User: The target is an MPN domain-containing protein from an unclassified Bacillota bacterium, and the sequence may be only one domain of it. The binder is an 89-residue minibinder. What does the site look like?
Target sequence: MGENGATLLQLVTAASRYYMIQRSSAGQVLNTVERCGAYLTPRFFGLRDEAVCALCLDAKCKPLACRILGWGSVNAAGVPIRKIVEFALSVNATSVVLAHNHPSGIALPSQADIAATERLSTALDAVGIVLADHIIVSDEDFVSMAASGVYRPPQSPALPR
Starting binder sequence: SRPMAIFVKKMTAILTANMQLVAGVRAEGKRKGWSKAKVEAKIEKVERASLTLLKKLLRKFMRKNPNVKDDDERDLLDEVIALLARFHD

Expert: The site centers on a target helix running from about Glu3 to Ile21. It offers greasy side chains (Leu8, Leu11, Val12, Tyr18) and the positive Arg17. Beside it lie Arg43 and a strand carrying Arg67 and Ile68. The binder has three helices. Helix 1 meets Tyr18, Tyr19 and Leu11, helix 2 meets Asn4 and Leu8, and helix 3 sets acidic residues near the target's arginines and leucines near Leu11. Structures and binding effects here are all computed, so only experiments could confirm them. I'll call the best design so far the parent.

User: Start with helix 2, with aspartate in place of Glu47. Is that variant worse at binding the target than the parent?

Expert: No, it is predicted to be equivalent, so the parent stays. Glu47 packs on the target's Asn4 and Leu8 and hydrogen-bonds to the backbone of Gly5. The shorter Asp47 keeps only Leu8. Nearby, the binder's Asp71 takes over a salt bridge to Arg67 from Asp78. The lost contacts probably contribute little.

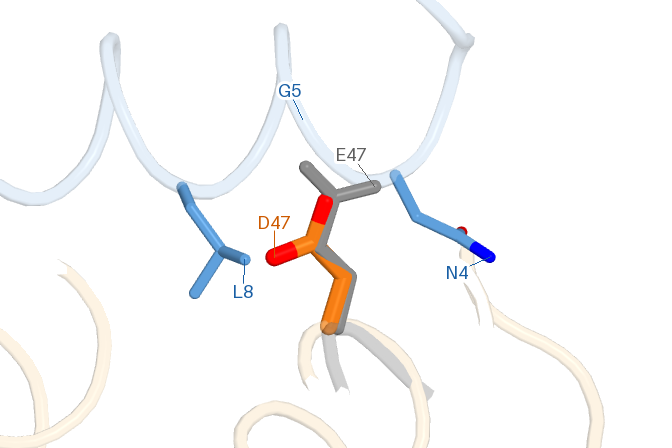
Aspartate in place of the binder's Glu47 (old side chain gray, new one orange), with the target's Asn4, Gly5 and Leu8 in blue. Only one of the repeated predictions is pictured each time, with dashes for its possible hydrogen bonds; the text follows the consensus of the predictions, so the two can differ.

User: Now helix 3, with aspartate in place of Glu79. If this variant were made, would it lose grip on the target?

Expert: Yes, its grip is predicted to loosen, and the parent is kept. The contacts don't show why: Asp79 still forms the salt bridge to the target's Arg17 that Glu79 makes, and Asp71 again replaces Asp78 at Arg67. Perhaps the shorter side chain holds Arg17 less well.

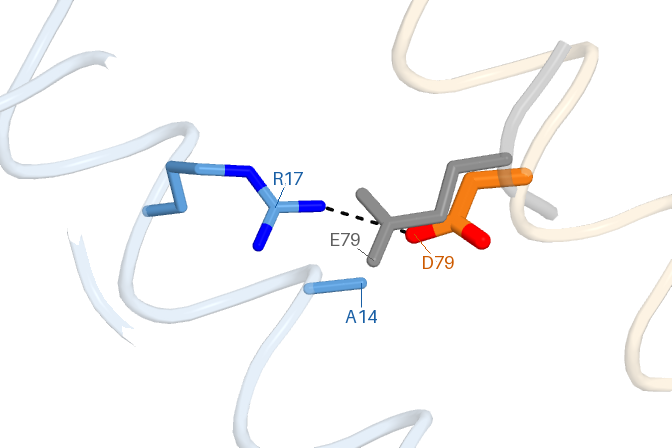
Aspartate in place of the binder's Glu79, near the target's Ala14 and Arg17.

User: Take two mutations together: glutamate in place of Ala5 on helix 1, and glutamine in place of Glu47. Claim: this variant is a better binder than the parent. Agree or disagree?

Expert: Disagree; the prediction puts it about equal, and the parent stands. Residue 5 only grazes the target's Tyr18 either way. Gln47 still packs on Asn4 and Leu8 but gives up the hydrogen bond to Gly5's backbone. Since the two changed together, neither effect can be read alone.

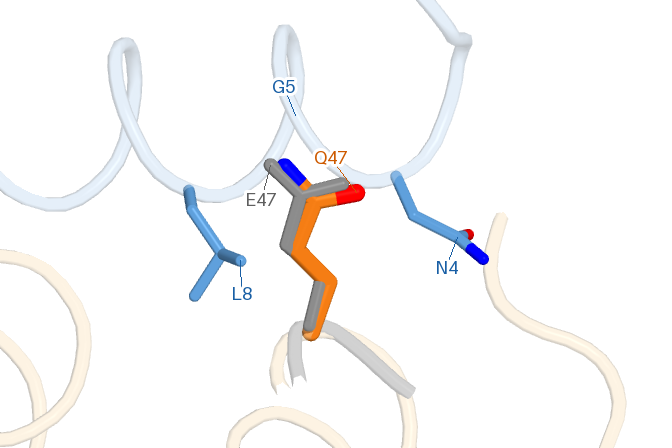
Glutamine in place of the binder's Glu47, with the target's Asn4, Gly5 and Leu8.

User: Should I expect lysine in place of Leu21, on helix 1, to boost binding?

Expert: No, expect no change, according to the model. Neither Leu21 nor Lys21 has a steady contact with the target, so a neutral result is unsurprising. The parent keeps its leucine.

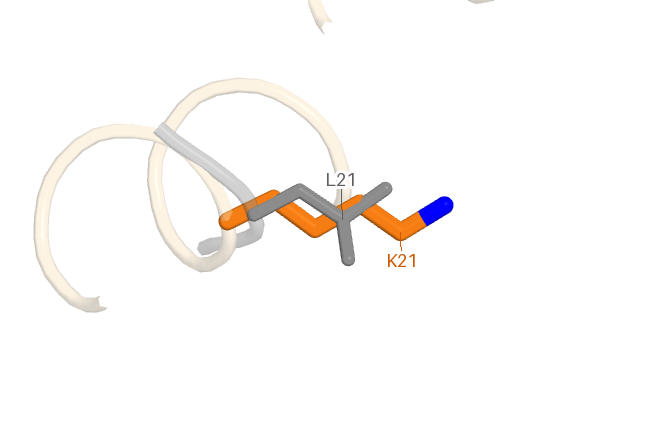
Lysine in place of the binder's Leu21, with no target residue close enough to draw.

User: Next, serine in place of Asn18 on helix 1, plus glutamate in place of Asp78 on helix 3. Does the double variant outperform the parent?

Expert: No, the two are predicted to perform alike, and the parent is unchanged. Residue 18 makes only a light touch on the target's Leu8 before and after. Glu78 keeps Asp78's salt bridge to Arg67, as its matching charge allows. Ser50 also gains packing on Leu8, with no visible benefit overall.

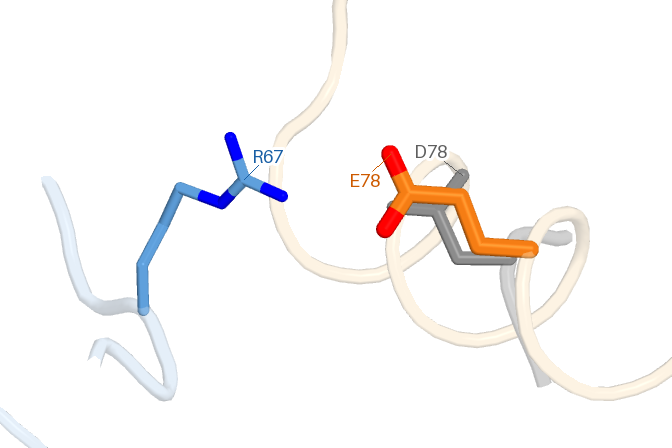
Glutamate in place of the binder's Asp78, near the target's Arg67.

User: Methionine in place of Leu84, on helix 3: is that variant worse at binding than the parent?

Expert: No, it is modelled as equivalent, and Leu84 remains in the parent. Leucine packs on the target's Leu11, while methionine makes only slight contact with it. Both side chains are greasy and similar in size, which may be why the swap costs so little.

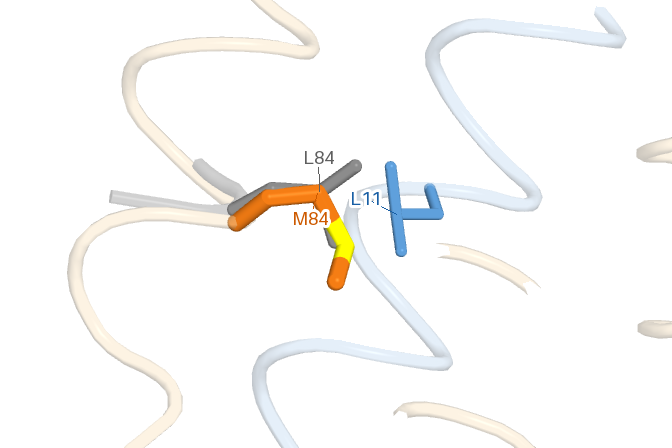
Methionine in place of the binder's Leu84, near the target's Leu11.

User: What about isoleucine in place of Asp72, on helix 3? Would that variant lose grip?

Expert: Yes, a looser grip is predicted, so Asp72 stays. Isoleucine still packs on the target's Ile21 but cannot form the salt bridge that Asp72 makes with Arg43. The bridges from Asp75 and Asp78 to Arg67 disappear too. Losing negative charge beside these arginines is the likely cause.

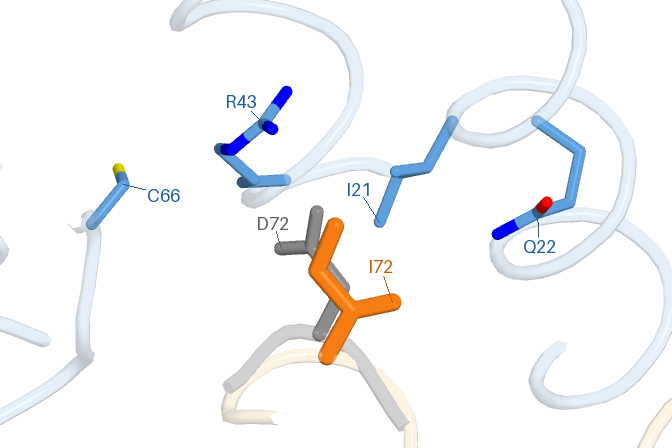
Isoleucine in place of the binder's Asp72, near the target's Ile21, Gln22, Arg43 and Cys66.

User: Claim: the variant with glutamate in place of Asp75, also on helix 3, binds better than the parent. Agree or disagree?

Expert: Agree, it is predicted to bind better, and it becomes the new parent. Asp75 has a salt bridge to the target's Arg67 and a hydrogen bond to the backbone of Ile68. Glu75 gives up both and packs on Ile68 instead. Asp71 now bridges to Arg67, while Asp78 no longer does. That tally doesn't clearly explain a gain; the longer side chain may simply reach Ile68 better.

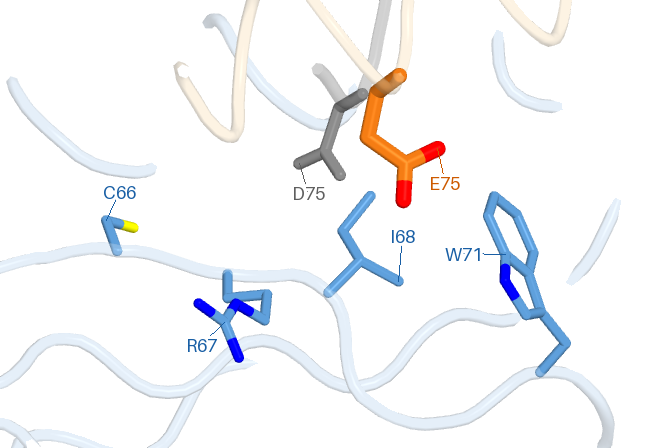
Glutamate in place of the binder's Asp75, near the target's Cys66, Arg67, Ile68 and Trp71.

User: On that parent, should I expect lysine in place of Leu21 together with isoleucine in place of Leu76, on helix 3, to boost binding?

Expert: Yes, a boost is predicted, and both mutations join the parent. Leu76 packs on the target's Ala14 and Tyr18; Ile76 packs on Arg17 and Tyr18. Lys21 still lacks a steady contact, and alone it was neutral in the starting design. That points to Ile76 as the likelier source, perhaps because its shape suits this patch, though it wasn't tested alone.

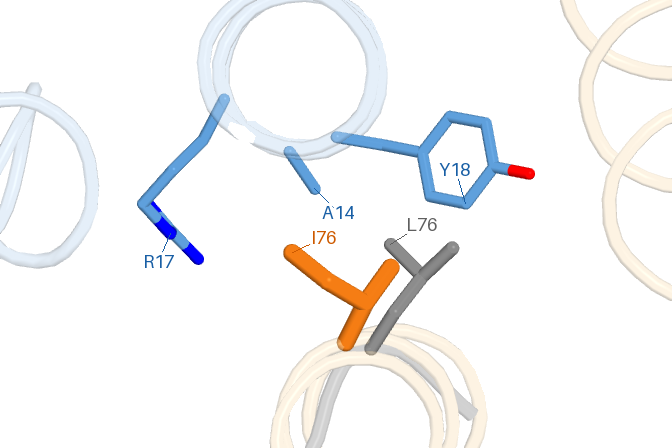
Isoleucine in place of the binder's Leu76, near the target's Ala14, Arg17 and Tyr18.

User: Does proline in place of Asp71, on helix 3, outperform the parent?

Expert: No, it is predicted to underperform by a wide margin, and Asp71 is retained. Asp71 packs on the target's Arg67 and forms a salt bridge with it. Pro71 merely brushes Ala65, Cys66 and Arg67. Loss of the negative charge facing Arg67 probably matters.

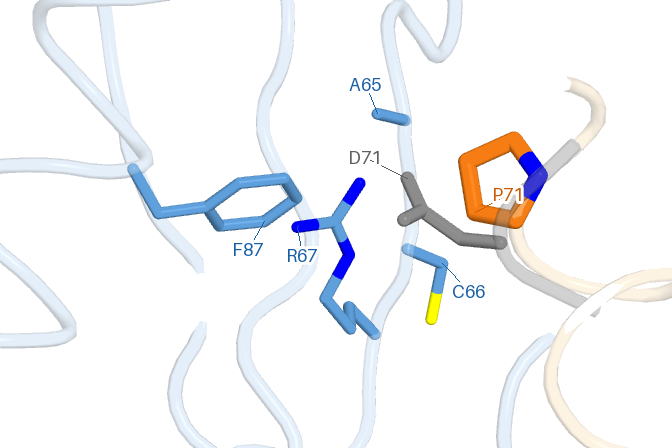
Proline in place of the binder's Asp71, near the target's Ala65, Cys66, Arg67 and Phe87.

User: Histidine in place of Leu83, on helix 3: is it worse at binding than the parent?

Expert: No, the model calls it equivalent, so the parent stays put. His83 keeps Leu83's packing on the target's Gln10 and Leu11 and adds a hydrogen bond to Gln10. Leu51 also picks up packing on Thr7. The added polar contact may be offset by giving up a greasier side chain.

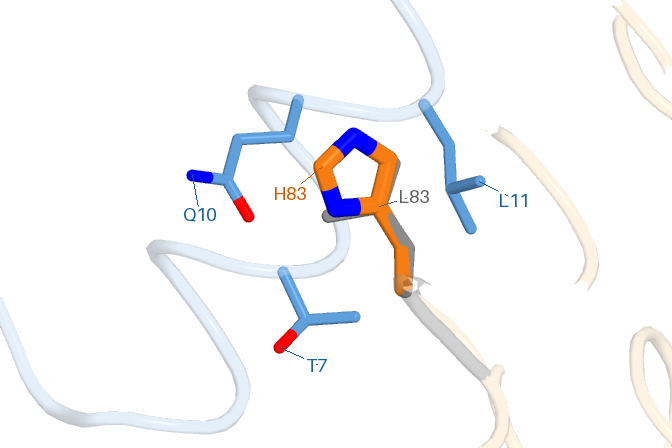
Histidine in place of the binder's Leu83, near the target's Thr7, Gln10 and Leu11.

User: Back to Glu79, this time with isoleucine in its place. Would that variant lose grip on the target?

Expert: Yes, and the predicted loss is large; the parent keeps Glu79. Its salt bridge to the target's Arg17 vanishes, leaving Ile79 with faint contact to Ala14 and Arg17. An uncharged side chain can't pair with arginine, which likely explains the drop.

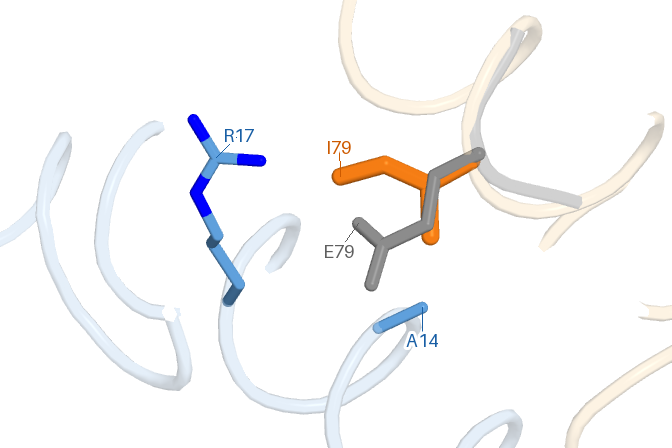
Isoleucine in place of the binder's Glu79, near the target's Ala14 and Arg17.

User: Two neighbors at once: aspartate in place of Glu75 and phenylalanine in place of Ile76. Claim: this variant is a better binder than the parent. Agree or disagree?

Expert: Disagree; it is predicted to bind far worse, and the parent holds. Asp75 regains the salt bridge to Arg67 and the hydrogen bond to Ile68's backbone. Phe76 packs on the target's Ala14, Ala15 and Tyr18, but the contact with Arg17 goes. On helix 1, Val8 and Met11 lose their packing on Ala15, and Ala5 loses a backbone hydrogen bond to Tyr18. Phenylalanine's bulk may disturb the fit, but the pair can't be separated.

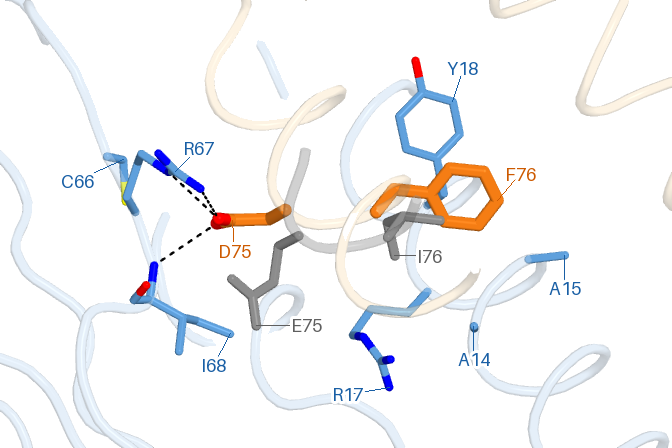
Aspartate in place of the binder's Glu75 and phenylalanine in place of Ile76, near the target's Ala14, Ala15, Arg17, Tyr18, Cys66, Arg67 and Ile68.

User: Should I expect glutamate in place of the binder's Arg48, on helix 2, to boost binding?

Expert: No, expect no change; the two are predicted to be level, and the parent keeps Arg48. Either side chain only skims the target's Asn4. Asn4 is uncharged, so reversing the charge here plausibly matters little.

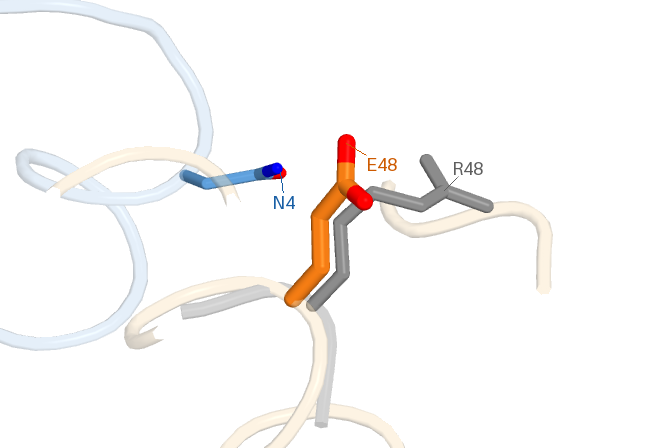
Glutamate in place of the binder's Arg48, near the target's Asn4.

User: Does tyrosine in place of the binder's Phe87, in the loop after helix 3, outperform the parent?

Expert: No, they are predicted to perform alike, so the phenylalanine stays. Both aromatic rings pack on the target's Asn4, and the extra hydroxyl brings no new contact.

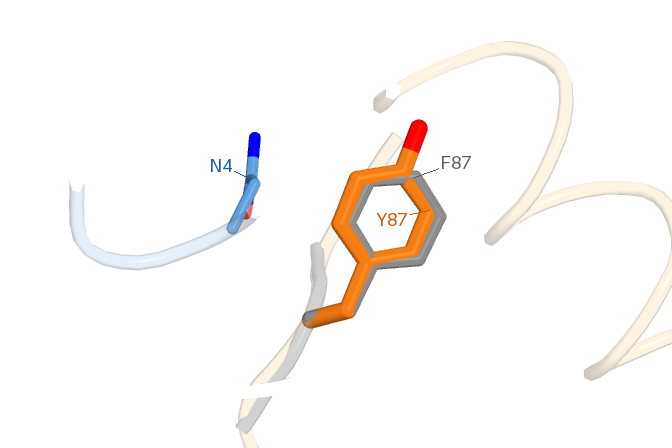
Tyrosine in place of the binder's Phe87, near the target's Asn4.

User: On helix 1, try methionine in place of Val8 with tryptophan in place of Asn18. Is this variant worse than the parent?

Expert: No, equivalent binding is predicted, and the parent carries on. Val8 packs on the target's Ala15, Tyr18 and Tyr19. Met8 keeps the first two and makes a backbone hydrogen bond to Tyr19, while Ala5 loses its own to Tyr18. Trp18 packs on Leu8, which Asn18 scarcely reaches. Gains and losses may cancel, but the pair hides each share.

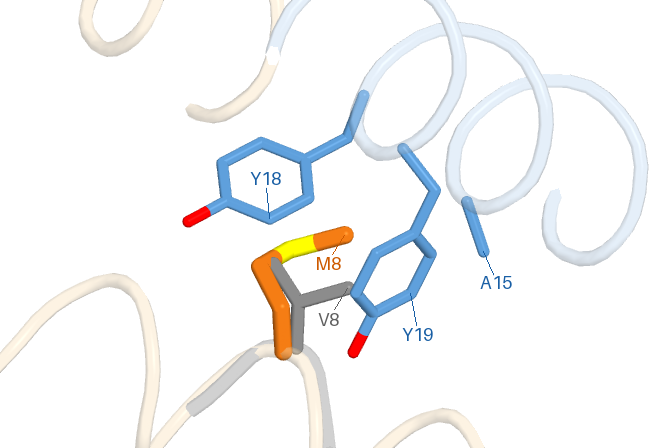
Methionine in place of the binder's Val8, near the target's Ala15, Tyr18 and Tyr19.

User: And alanine in place of Val8 with serine in place of Glu47? Would that loosen the grip?

Expert: No, the grip is predicted to stay the same, and the parent is unchanged. Ala8 drops Ala15 but still packs on Tyr18, and the backbones of residues 8 and 9 now hydrogen-bond to Tyr19. Ser47 only grazes Asn4 and Leu8, where Glu47 packs. The new backbone bonds may compensate for the smaller side chains.

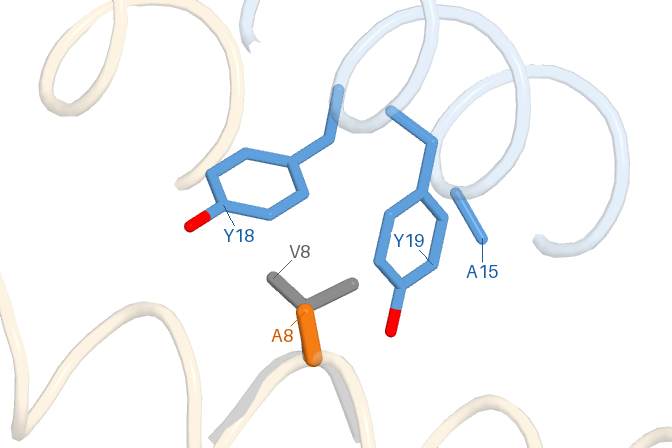
Alanine in place of the binder's Val8, near the target's Ala15, Tyr18 and Tyr19.

User: Claim: the variant with glutamine in place of Asp71 is a better binder than the parent. Agree or disagree?

Expert: Disagree; it is predicted to bind far worse, and Asp71 stays. Gln71 still packs on the target's Arg67 but loses the salt bridge, even as Glu75 gains a hydrogen bond to Ile68's backbone. Glutamine is close to aspartate in character but uncharged, so the missing charge is the likely culprit, which fits the proline result too.

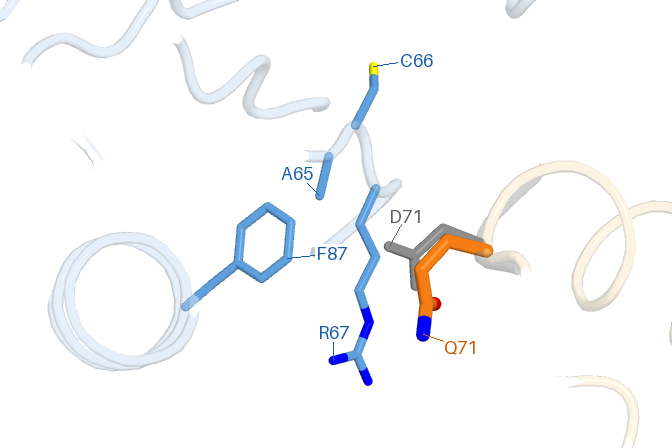
Glutamine in place of the binder's Asp71, near the target's Ala65, Cys66, Arg67 and Phe87.

User: So which design finishes on top?

Expert: The parent with Lys21, Glu75 and Ile76, which is predicted to bind far better than the starting design.
Final binder sequence: SRPMAIFVKKMTAILTANMQKVAGVRAEGKRKGWSKAKVEAKIEKVERASLTLLKKLLRKFMRKNPNVKDDDEREILDEVIALLARFHD

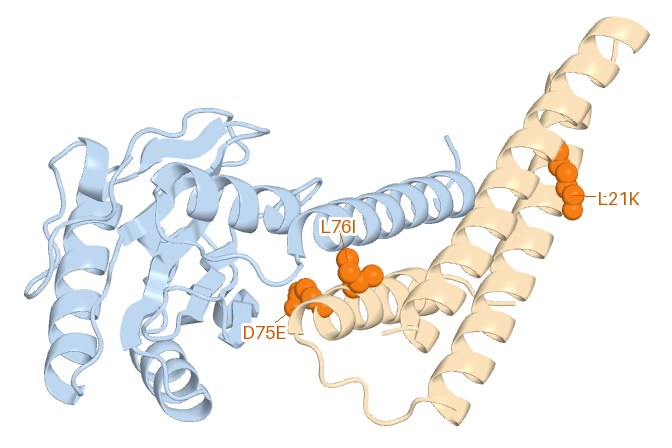
The whole final complex, target pale blue and binder pale orange, with the side chains that differ from the start as orange spheres.

User: What does this target want from a binder?

Expert: The predictions favor a third helix with acids matched to the target's arginines: Asp71 for Arg67, Asp72 for Arg43 and Glu79 for Arg17. Avoid uncharged replacements there, and keep the full length of glutamate at 79. At 75, glutamate is favored over aspartate, though its contacts don't fully say why. At 76, isoleucine looks better than leucine, with slight doubt because Lys21 arrived alongside it; phenylalanine is a risk, seen only together with Asp75.

Elsewhere the predictions are forgiving. Position 47 tolerates aspartate, and position 84 accepts methionine, 83 histidine and 87 tyrosine. Changes at 8 and 18 were neutral too, but only in pairs. Met4, Leu15, Leu51 and Val80 supply greasy contacts to Tyr18, Leu8, Leu11 and their neighbors; none was varied, so their importance remains open. The lesson is to match charge to the arginines first, then refine the shape of the side chains between them.